Tuning an antibody Fv against a DUF1858 protein

The target was a DUF1858 domain-containing protein from Saccharibacillus, or possibly one domain of it: MGKKIDLNRSVHELVGEEPEVATILFALGFKKIVEPSMLETMGKFMTPLKGAKMKRIDPEKMRQAFEAHGYEVESK

The starting binder was this antibody Fv: VH: QITLKESGPTLVKPTQTLTLTCTVSGFSLTTSIMHWIRQPPGKALEWLGVILPDGLTVYNAAFMSRLTITKDNSKNQVVLTMNNMDPVDTATYYCARSPPGLSSRLYWGQGTLVTVSS VL: DIQMTQSPSSLSASVGDRVTITCKASQDIYKYLAWYQQKPGKAPKLLIYDASSRFTGVPDRFSGSGYGTDFTFTISSLQPEDIATYFCQQGYTPPFTFGQGTKLEIK

Backbone model:
């Protein structure tokens, strides 16, 4: 059973549970939000999907990145 | 059964481009995070960057202007390219694997010493 | 970047002694700290991950503790084969930085 991930949860919560999420988001261009100081502030309100919309990153590219790391991405 | 082996030149002249190849076996590059790390003689380890299972990369900002990491999943090879080498880049270069979801659990190759001198 | 500061930089102890090395992160890294042993001319070898979890095959005399910014690595009874340099590494966010190392010698 693969690890499940809900990309509508906050970045803070996701990274706290699985720090690999920070590396994936960093690689997708979300470098600032995964910095520890930003995680403790804006990271509590930002989600991966909200961040993708703001940066106009294809949500399918984000899903594929997480799937390549063994995640089962819950519905969009 | 898991192996990682770095290969490439052991001597490089200043300004030249270094190309190192990490050849792996016993696991798939499509499911692993691959790191490059170096250690100057007598000094601390320096993390250079990673290539993710899907081919996305993360580089250490100190090196990102000169550094490229690529891979060929079918050949089981990860390639480090570092431009404009300088004597201060003399170091043992390691490739390393972390299992999916376990970035802090590195499985290291033997390393290869690269000397940069005239 | 998260700076990792180890202390002491070198340490001399006798066989059977309890050895303690500390590592301090410049920012909260939660539990995501690893300890490596490196012998001269060899690649680093993982001993402890997630601050306190012993890697497979690592003797019981090696242990780790800590959370947040302050971490401790302990060898409960030093053995002759434990002569090495020990490094911490944070595994929380890139760049995955290392401590400068602690060189351990036998008196």
């Amino acid at each position: 059973m693969g690890k499940k991930i809900d990309l509508n949860r906050s970045v803070h919560e996701l990274v706290g549970e699985e720090p690999e999420v920070a590396t994936i988001l960093f690689a997708l261009g979300f470098k600032k939000i995964v910095e520890p100081s930003m995680l403790e502030t804006m990271g509590k309100f930002m989600t991966p999907l909200k961040g993708a919309k703001m940066k106009r990153i294809d949500p399918e590219k984000m899903r594929q990145a997480f799937e390549a790391h063994g995640y089962e991405v819950e519905s969009k | 059964q898991i192996t990682l082996k770095e290969s490439g030149p052991t001597l490089v002249k200043p300004t030249q481009t270094l190309t190192l190849t990490c050849t792996v076996s016993g696991f798939s590059l499509t499911t692993s995070i691959m790191h490059w790390i170096r250690q100057p003689p007598g000094k601390a380890l320096e993390w250079l960057g990673v290539i993710l299972p899907d081919g996305l990369t993360v580089y250490n900002a100190a090196f990102m202007s000169r550094l490229t990491i690529t891979k060929d999943n079918s050949k089981n090879q990860v390639v480090l390219t570092m431009n404009n080498m300088d004597p201060v880049d003399t170091a043992t270069y390691y490739c390393a694997r972390s299992p999916p979801g376990l970035s802090s659990r590195l499985y290291w190759g033997q390393g290869t010493l690269v000397t940069v001198s005239s | 970047d998260i700076q990792m500061t180890q202390s002491p930089s070198s340490l001399s102890a006798s066989v059977g002694d309890r050895v303690t090395i500390t590592c301090k992160a410049s920012q909260d890294i939660y539990k995501y700290l690893a300890w490596y042993q490196q012998k001269p001319g060899k690649a680093p070898k993982l001993l402890i991950y997630d601050a306190s979890s012993r890697f497979t095959g690592v003797p019981d005399r090696f242990s780790g503790s800590g959370y947040g910014t302050d971490f401790t690595f302990t060898i409960s009874s030093l053995q002759p084969e434990d002569i090495a340099t020990y490094f911490c590494q944070q595994g929380y966010t890139p760049p995955f930085t290392f401590g400068q190392g602690t060189k351990l010698e036998i008196k």

Binder residues are marked HC for heavy chain or LC for light chain, and unmarked residues belong to the target. Numbering runs sequentially along each chain, not by an antibody scheme. All structures and binding effects were computed rather than measured, and may be mistaken.

The site was mostly helical. In the starting model, CDR-H2 covered target Phe26, Ala27, Leu28, Ala65, Ala68 and His69, while CDR-H1 and CDR-H3 met at Glu20. CDR-L3 lay across Val15, Thr23, Phe26, Pro36 and Leu39, and CDR-L1 reached Gly16, Pro19, Pro36 and Glu40. Each variant was built on, and compared with, the best design so far, called the reference.

The first variant combined HC P100R with LC P94R, and predicted binding was weaker. HC Pro100 had only grazed Glu20 and His69, whereas LC Pro94 had rested against Thr23 and Phe26. Neither arginine could be placed reliably. Exchanging compact, rigid prolines for long charged side chains may have unsettled the loops, but the two effects could not be separated.

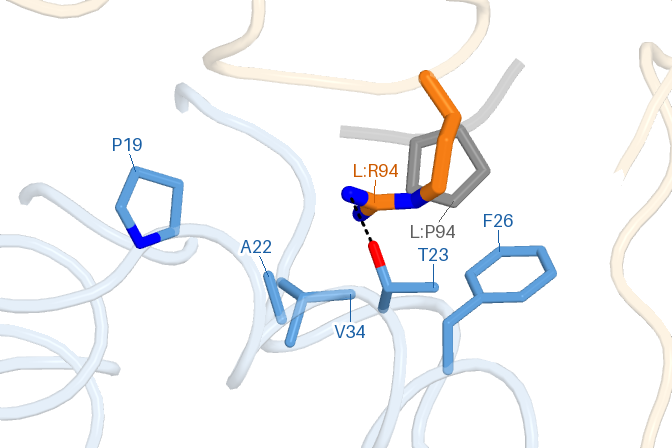
LC P94R near target Thr23 and Phe26, with the old side chain gray, the new one orange and target residues blue. These views use one predicted model apiece and draw its polar contacts as dashes; a bond that most other predictions lack is treated as absent in the text.

LC F96N also gave a predicted loss. The phenylalanine, in CDR-L3, had leaned on Thr23, and the position of its replacement was uncertain. A small polar amide probably could not cover the threonine as the aromatic ring had.

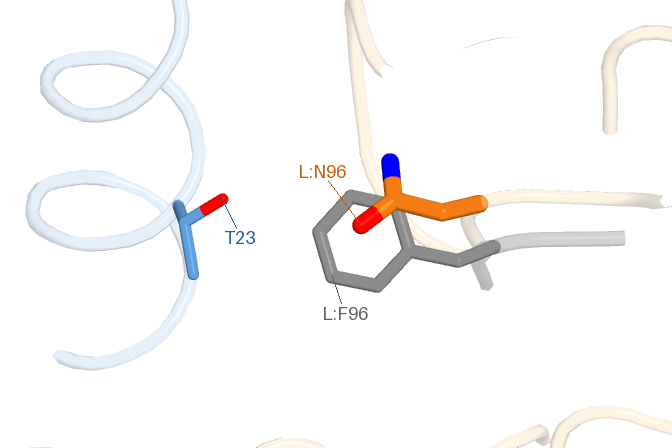
LC F96N beside target Thr23.

With HC D54M and HC S98Q together, the modelled interface improved. In CDR-H2, HC Asp54 had touched Ala65, and methionine reached both Ala65 and Ala68. In CDR-H3, HC Ser98 had lacked a steady partner, while glutamine just reached Glu20. HC Ser103 also gained contact with Pro19. A nonpolar side chain plausibly suited the alanines better than a carboxylate, although neither mutation was tested alone. Both were carried into the new reference.

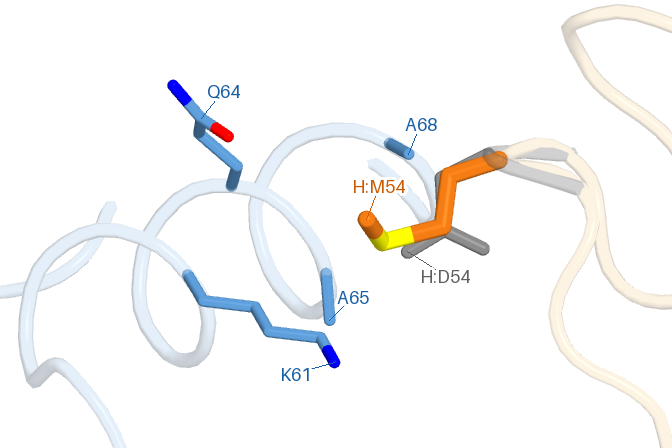
HC D54M with target Lys61, Gln64, Ala65 and Ala68.

LC G91L made the modelled interaction much weaker. This CDR-L3 glycine had made only glancing contact with Pro19, too little to explain the result, and the variant gave no dependable binding geometry. The loop may have lacked room for leucine or needed the backbone freedom of glycine.

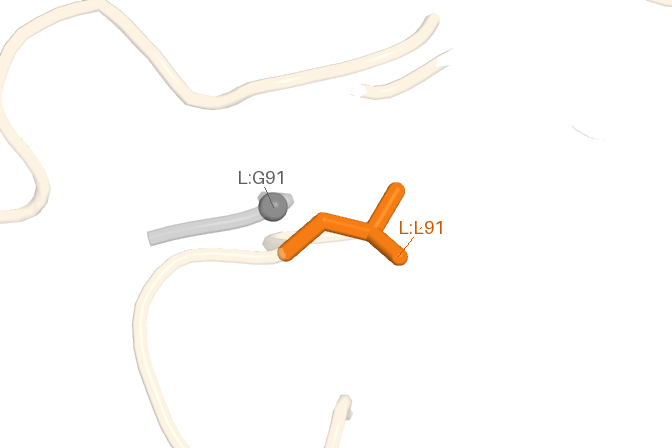
LC G91L, with no target residue close enough to be drawn.

HC G101I brought a large predicted loss. The glycine, in CDR-H3, had hydrogen-bonded to Glu20 through its backbone, and the isoleucine could not be located with confidence. Isoleucine branches right beside the main chain, which may have disfavored the conformation that made this bond.

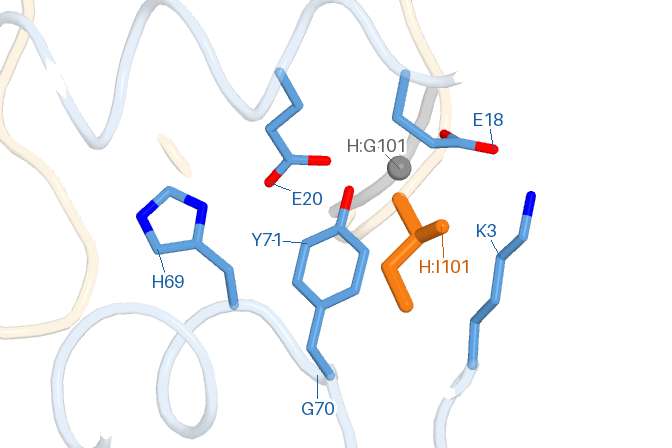
HC G101I near target Glu20, His69, Gly70 and Tyr71.

Predicted binding was much weaker with LC Y32S. The CDR-L1 tyrosine had done two jobs, lying against Pro19 and hydrogen-bonding to the backbone of Gly16 and Glu17. The variant's arrangement was unresolved, but serine, despite keeping a hydroxyl, presumably lacked both the reach and the ring surface for those contacts.

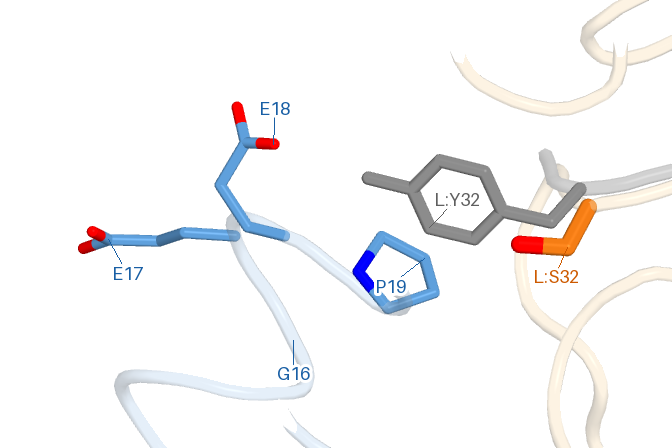
LC Y32S laid onto the earlier design's pose, beside target Gly16, Glu17, Glu18 and Pro19.

With LC P94L, the modelled interface deteriorated sharply. No trustworthy arrangement replaced the proline's fit against Thr23 and Phe26. Since leucine is also nonpolar, hydrophobicity alone seemed insufficient here, and proline's compact shape or its restraint of CDR-L3 probably mattered.

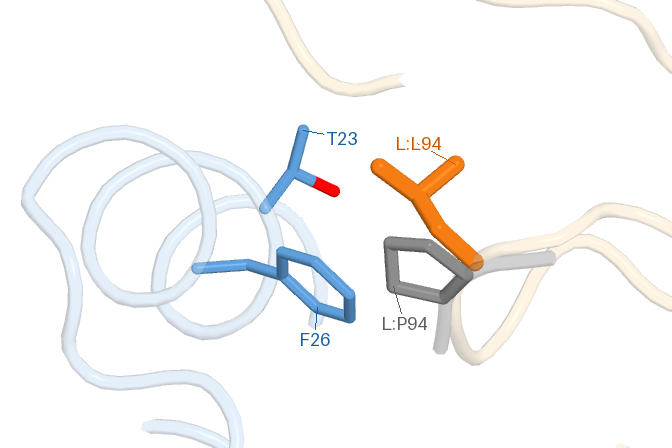
LC P94L superimposed on the earlier design's pose, with target Thr23 and Phe26.

HC S103F weakened the modelled interaction greatly. The small CDR-H3 serine had sat against Pro19, and where the phenylalanine would lie remained unclear. Aromatic rings often stack well on proline, but LC Tyr32 already touched this one, and another ring may have crowded the area.

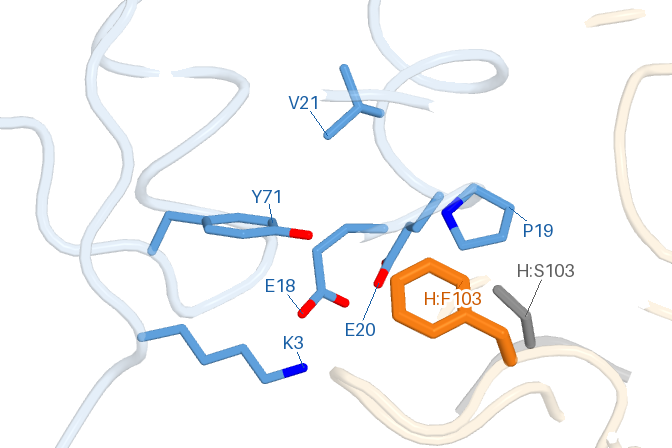
HC S103F near target Glu18, Pro19 and Glu20.

HC L56Q produced another large predicted loss. The CDR-H2 leucine had nestled against Ala27 and Leu28. Glutamine could not be placed with any certainty, and its amide was probably a poor match for two side chains that offer no hydrogen bonds.

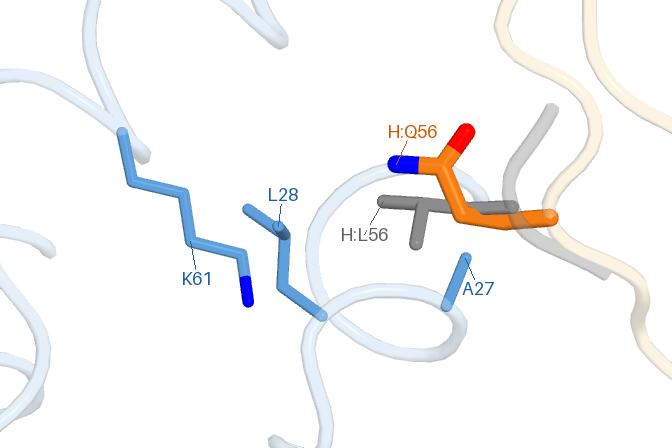
HC L56Q with target Ala27, Leu28 and Lys61.

HC G101R made predicted binding much stronger. Arginine kept the backbone hydrogen bond that glycine had made to Glu20 and extended to Lys3 and Tyr71, on the target's strands. Elsewhere, HC Met54 gained Gln64, while HC Ser103 and LC Tyr92 lost contacts with Pro19. Set beside the isoleucine result, this showed that the position could accept a large residue of a suitable kind. Arginine, unbranched near the backbone, probably preserved the loop's shape while laying its long side chain on additional surface. No salt bridge from it appeared, despite the nearby glutamates. This variant became the reference.

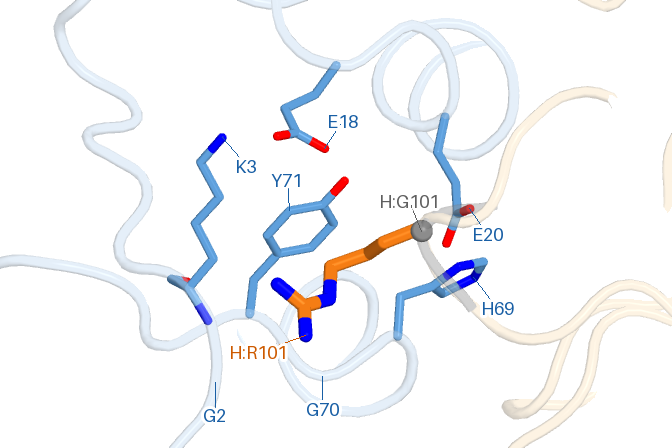
HC G101R among target Lys3, Glu20, His69, Gly70 and Tyr71.

When LC Y92L was paired with LC P94L, the modelled interface deteriorated greatly. LC Tyr92 had lain against Val15 and Leu39, but leucine only brushed Val15, Pro19, Ala22 and Pro36. LC Leu94 kept the proline's contact with Phe26 and lost Thr23. Although LC Tyr30 picked up Leu39, HC Leu52 let go of Thr23 and HC Met54 of Gln64. The fit appeared looser, but LC P94L had already caused a large predicted loss alone, so the cost of removing the tyrosine remained unknown.

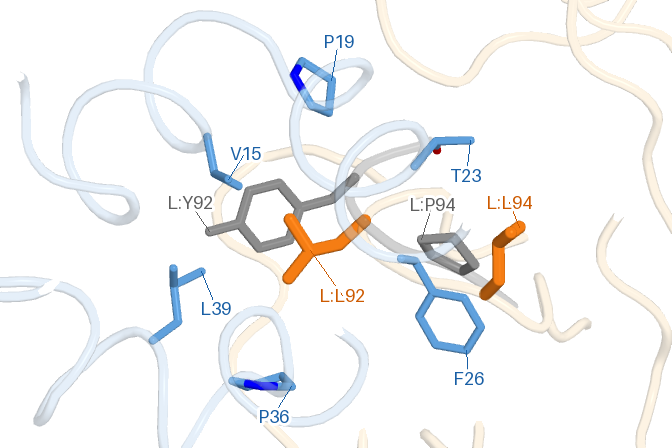
LC Y92L and LC P94L with target Val15, Pro19, Thr23, Phe26, Pro36 and Leu39.

The combination of HC I33R and HC S103I left predicted binding much weaker. HC Ile33, in CDR-H1, had rested on Glu20 and His69. Arginine formed a salt bridge with Glu20, hydrogen-bonded to its backbone and to His69, and touched Thr23. HC Ile103 met Pro19 and Glu20, where serine had only skimmed Pro19. HC Met54 gained His69 but lost Gln64, HC Arg101 pressed against Glu20, and HC Leu52 lost Thr23. These mostly richer contacts did not explain the outcome. Burying a charge or crowding Glu20 may have cost more than the new bonds returned, and either mutation could have been responsible.

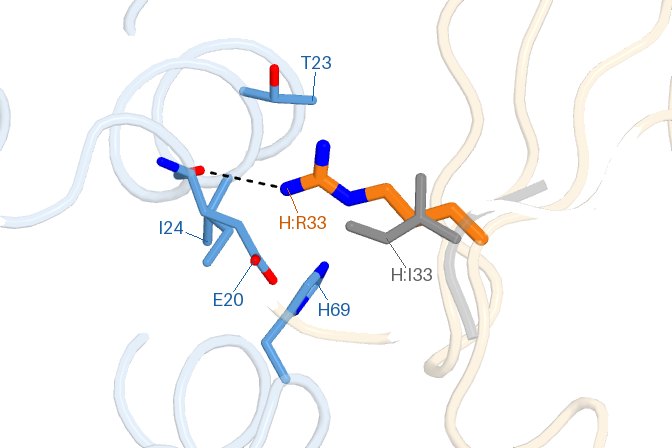
HC I33R with target Glu20, Thr23, Ile24 and His69.

HC L52H with LC Y32D resulted in a large predicted loss. HC Leu52 had spanned Thr23 and His69, and LC Tyr32 had covered Pro19 while bonding to the Gly16 backbone. Neither replacement had a well-defined position. Aspartate removed the ring and probably brought negative charge near Glu17 and Glu18, while histidine made a nonpolar contact residue more polar. The earlier serine variant suggested that losing the tyrosine could suffice, leaving the histidine's share uncertain.

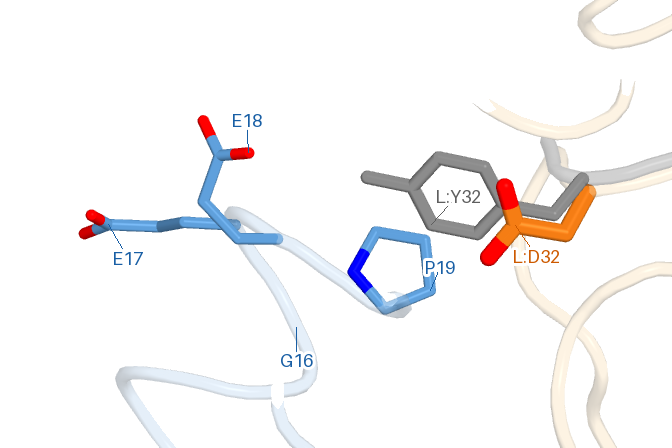
LC Y32D laid onto the earlier design's pose, near target Gly16, Glu17, Glu18 and Pro19.

With HC I33L, the modelled interaction got stronger. Leucine touched Glu20 and His69 just as isoleucine had, and the differences appeared in other residues: HC Leu52 gained Ile24, and HC Gln98 formed a hydrogen bond to Glu20. Moving the side chain's branch one carbon outward may have let these residues settle more closely on the target. The mutation joined the reference.

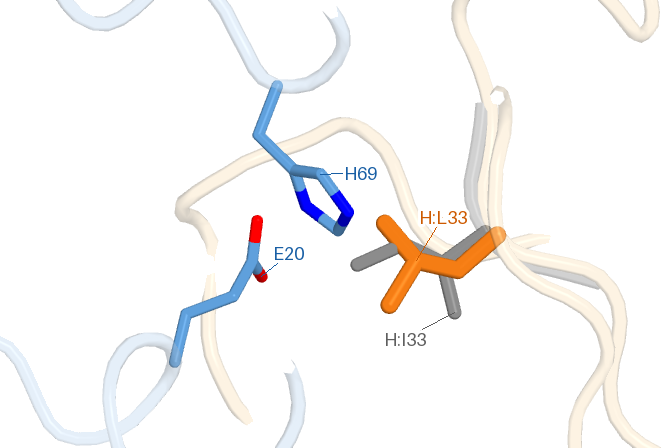
HC I33L beside target Glu20 and His69.

HC R105Q left predicted binding essentially unchanged. Neither arginine nor glutamine made lasting contact with the target from this CDR-H3 position, which probably explained why removing the charge mattered so little. The reference kept its arginine.

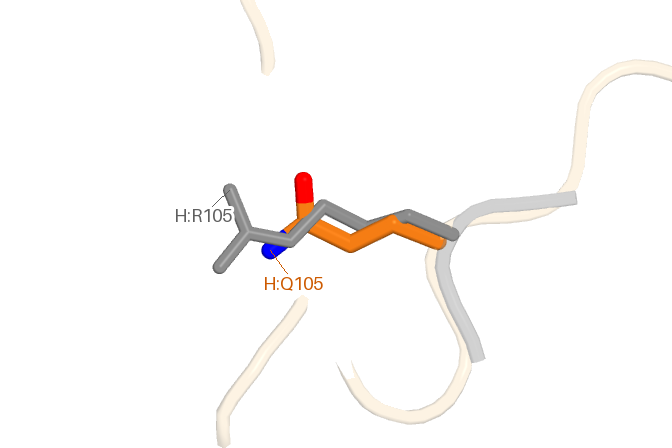
HC R105Q, with no target residue near enough to be shown.

HC P100K weakened the modelled interaction. Proline had lain against His69, and lysine reached both His69 and Gly70. However, HC Arg101 lost a hydrogen bond to the His69 backbone, HC Pro53 lost Ala68, and HC Met54 exchanged Gln64 for Ala68. The proline may have held CDR-H3 in a shape that served the neighboring arginine, and it was retained.

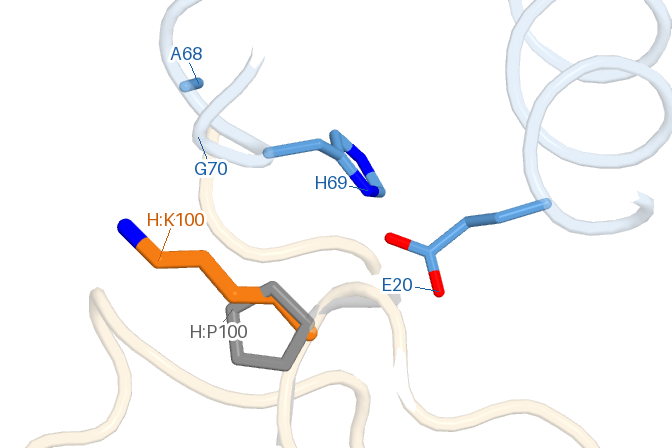
HC P100K with target Glu20, Ala68, His69 and Gly70.

The best design overall carried HC I33L, HC D54M, HC S98Q and HC G101R, with the light chain unchanged. Its predicted binding was much stronger than that of the start, and its interface was modelled with confidence.

Its sequence was: VH: QITLKESGPTLVKPTQTLTLTCTVSGFSLTTSLMHWIRQPPGKALEWLGVILPMGLTVYNAAFMSRLTITKDNSKNQVVLTMNNMDPVDTATYYCARQPPRLSSRLYWGQGTLVTVSS VL: DIQMTQSPSSLSASVGDRVTITCKASQDIYKYLAWYQQKPGKAPKLLIYDASSRFTGVPDRFSGSGYGTDFTFTISSLQPEDIATYFCQQGYTPPFTFGQGTKLEIK

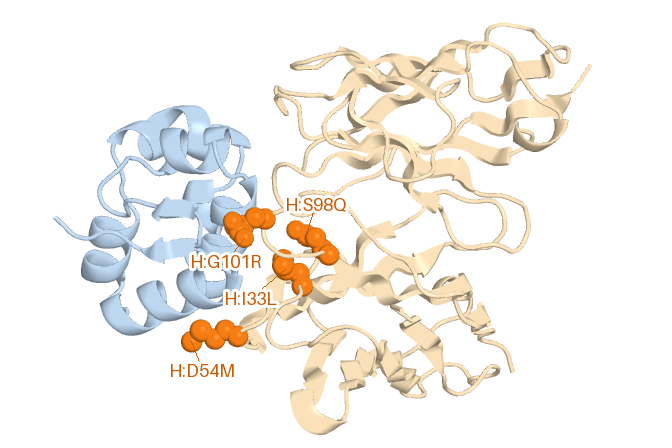
The whole final complex, with the target pale blue, the binder pale orange and the side chains changed by HC I33L, D54M, S98Q and G101R as orange spheres.

Taken together, the predictions favored a heavy chain gathered around target Glu20 and His69. Leucine at HC 33 touched both, glutamine at HC 98 supplied a hydrogen bond to Glu20, and proline at HC 100 lay on His69. At HC 101, a long arginine bonded to Glu20 through its own backbone while reaching Gly70 and Tyr71. Nonpolar CDR-H2 side chains suited the adjoining helical surface, with HC Leu52 on Thr23 and Ile24, HC Leu56 on Ala27 and Leu28, and HC Met54 on Gln64 and Ala65, although HC Met54 and HC Gln98 were supported only as a pair. In the light chain, the predictions favored keeping the rings: LC Tyr32 at Pro19 and the nearby backbone, LC Pro94 and LC Phe96 around Thr23 and, less certainly, LC Tyr92 on Val15 and Leu39.

The predictions disfavored polar replacements at HC 56 and LC 96, short side chains at LC 32, added bulk at LC 91 and HC 103, branching beside the backbone at HC 101, and removal of the prolines at HC 100 and LC 94. Extra contacts alone did not ensure a predicted gain, which seemed to depend as much on how a new side chain fitted with its neighbors.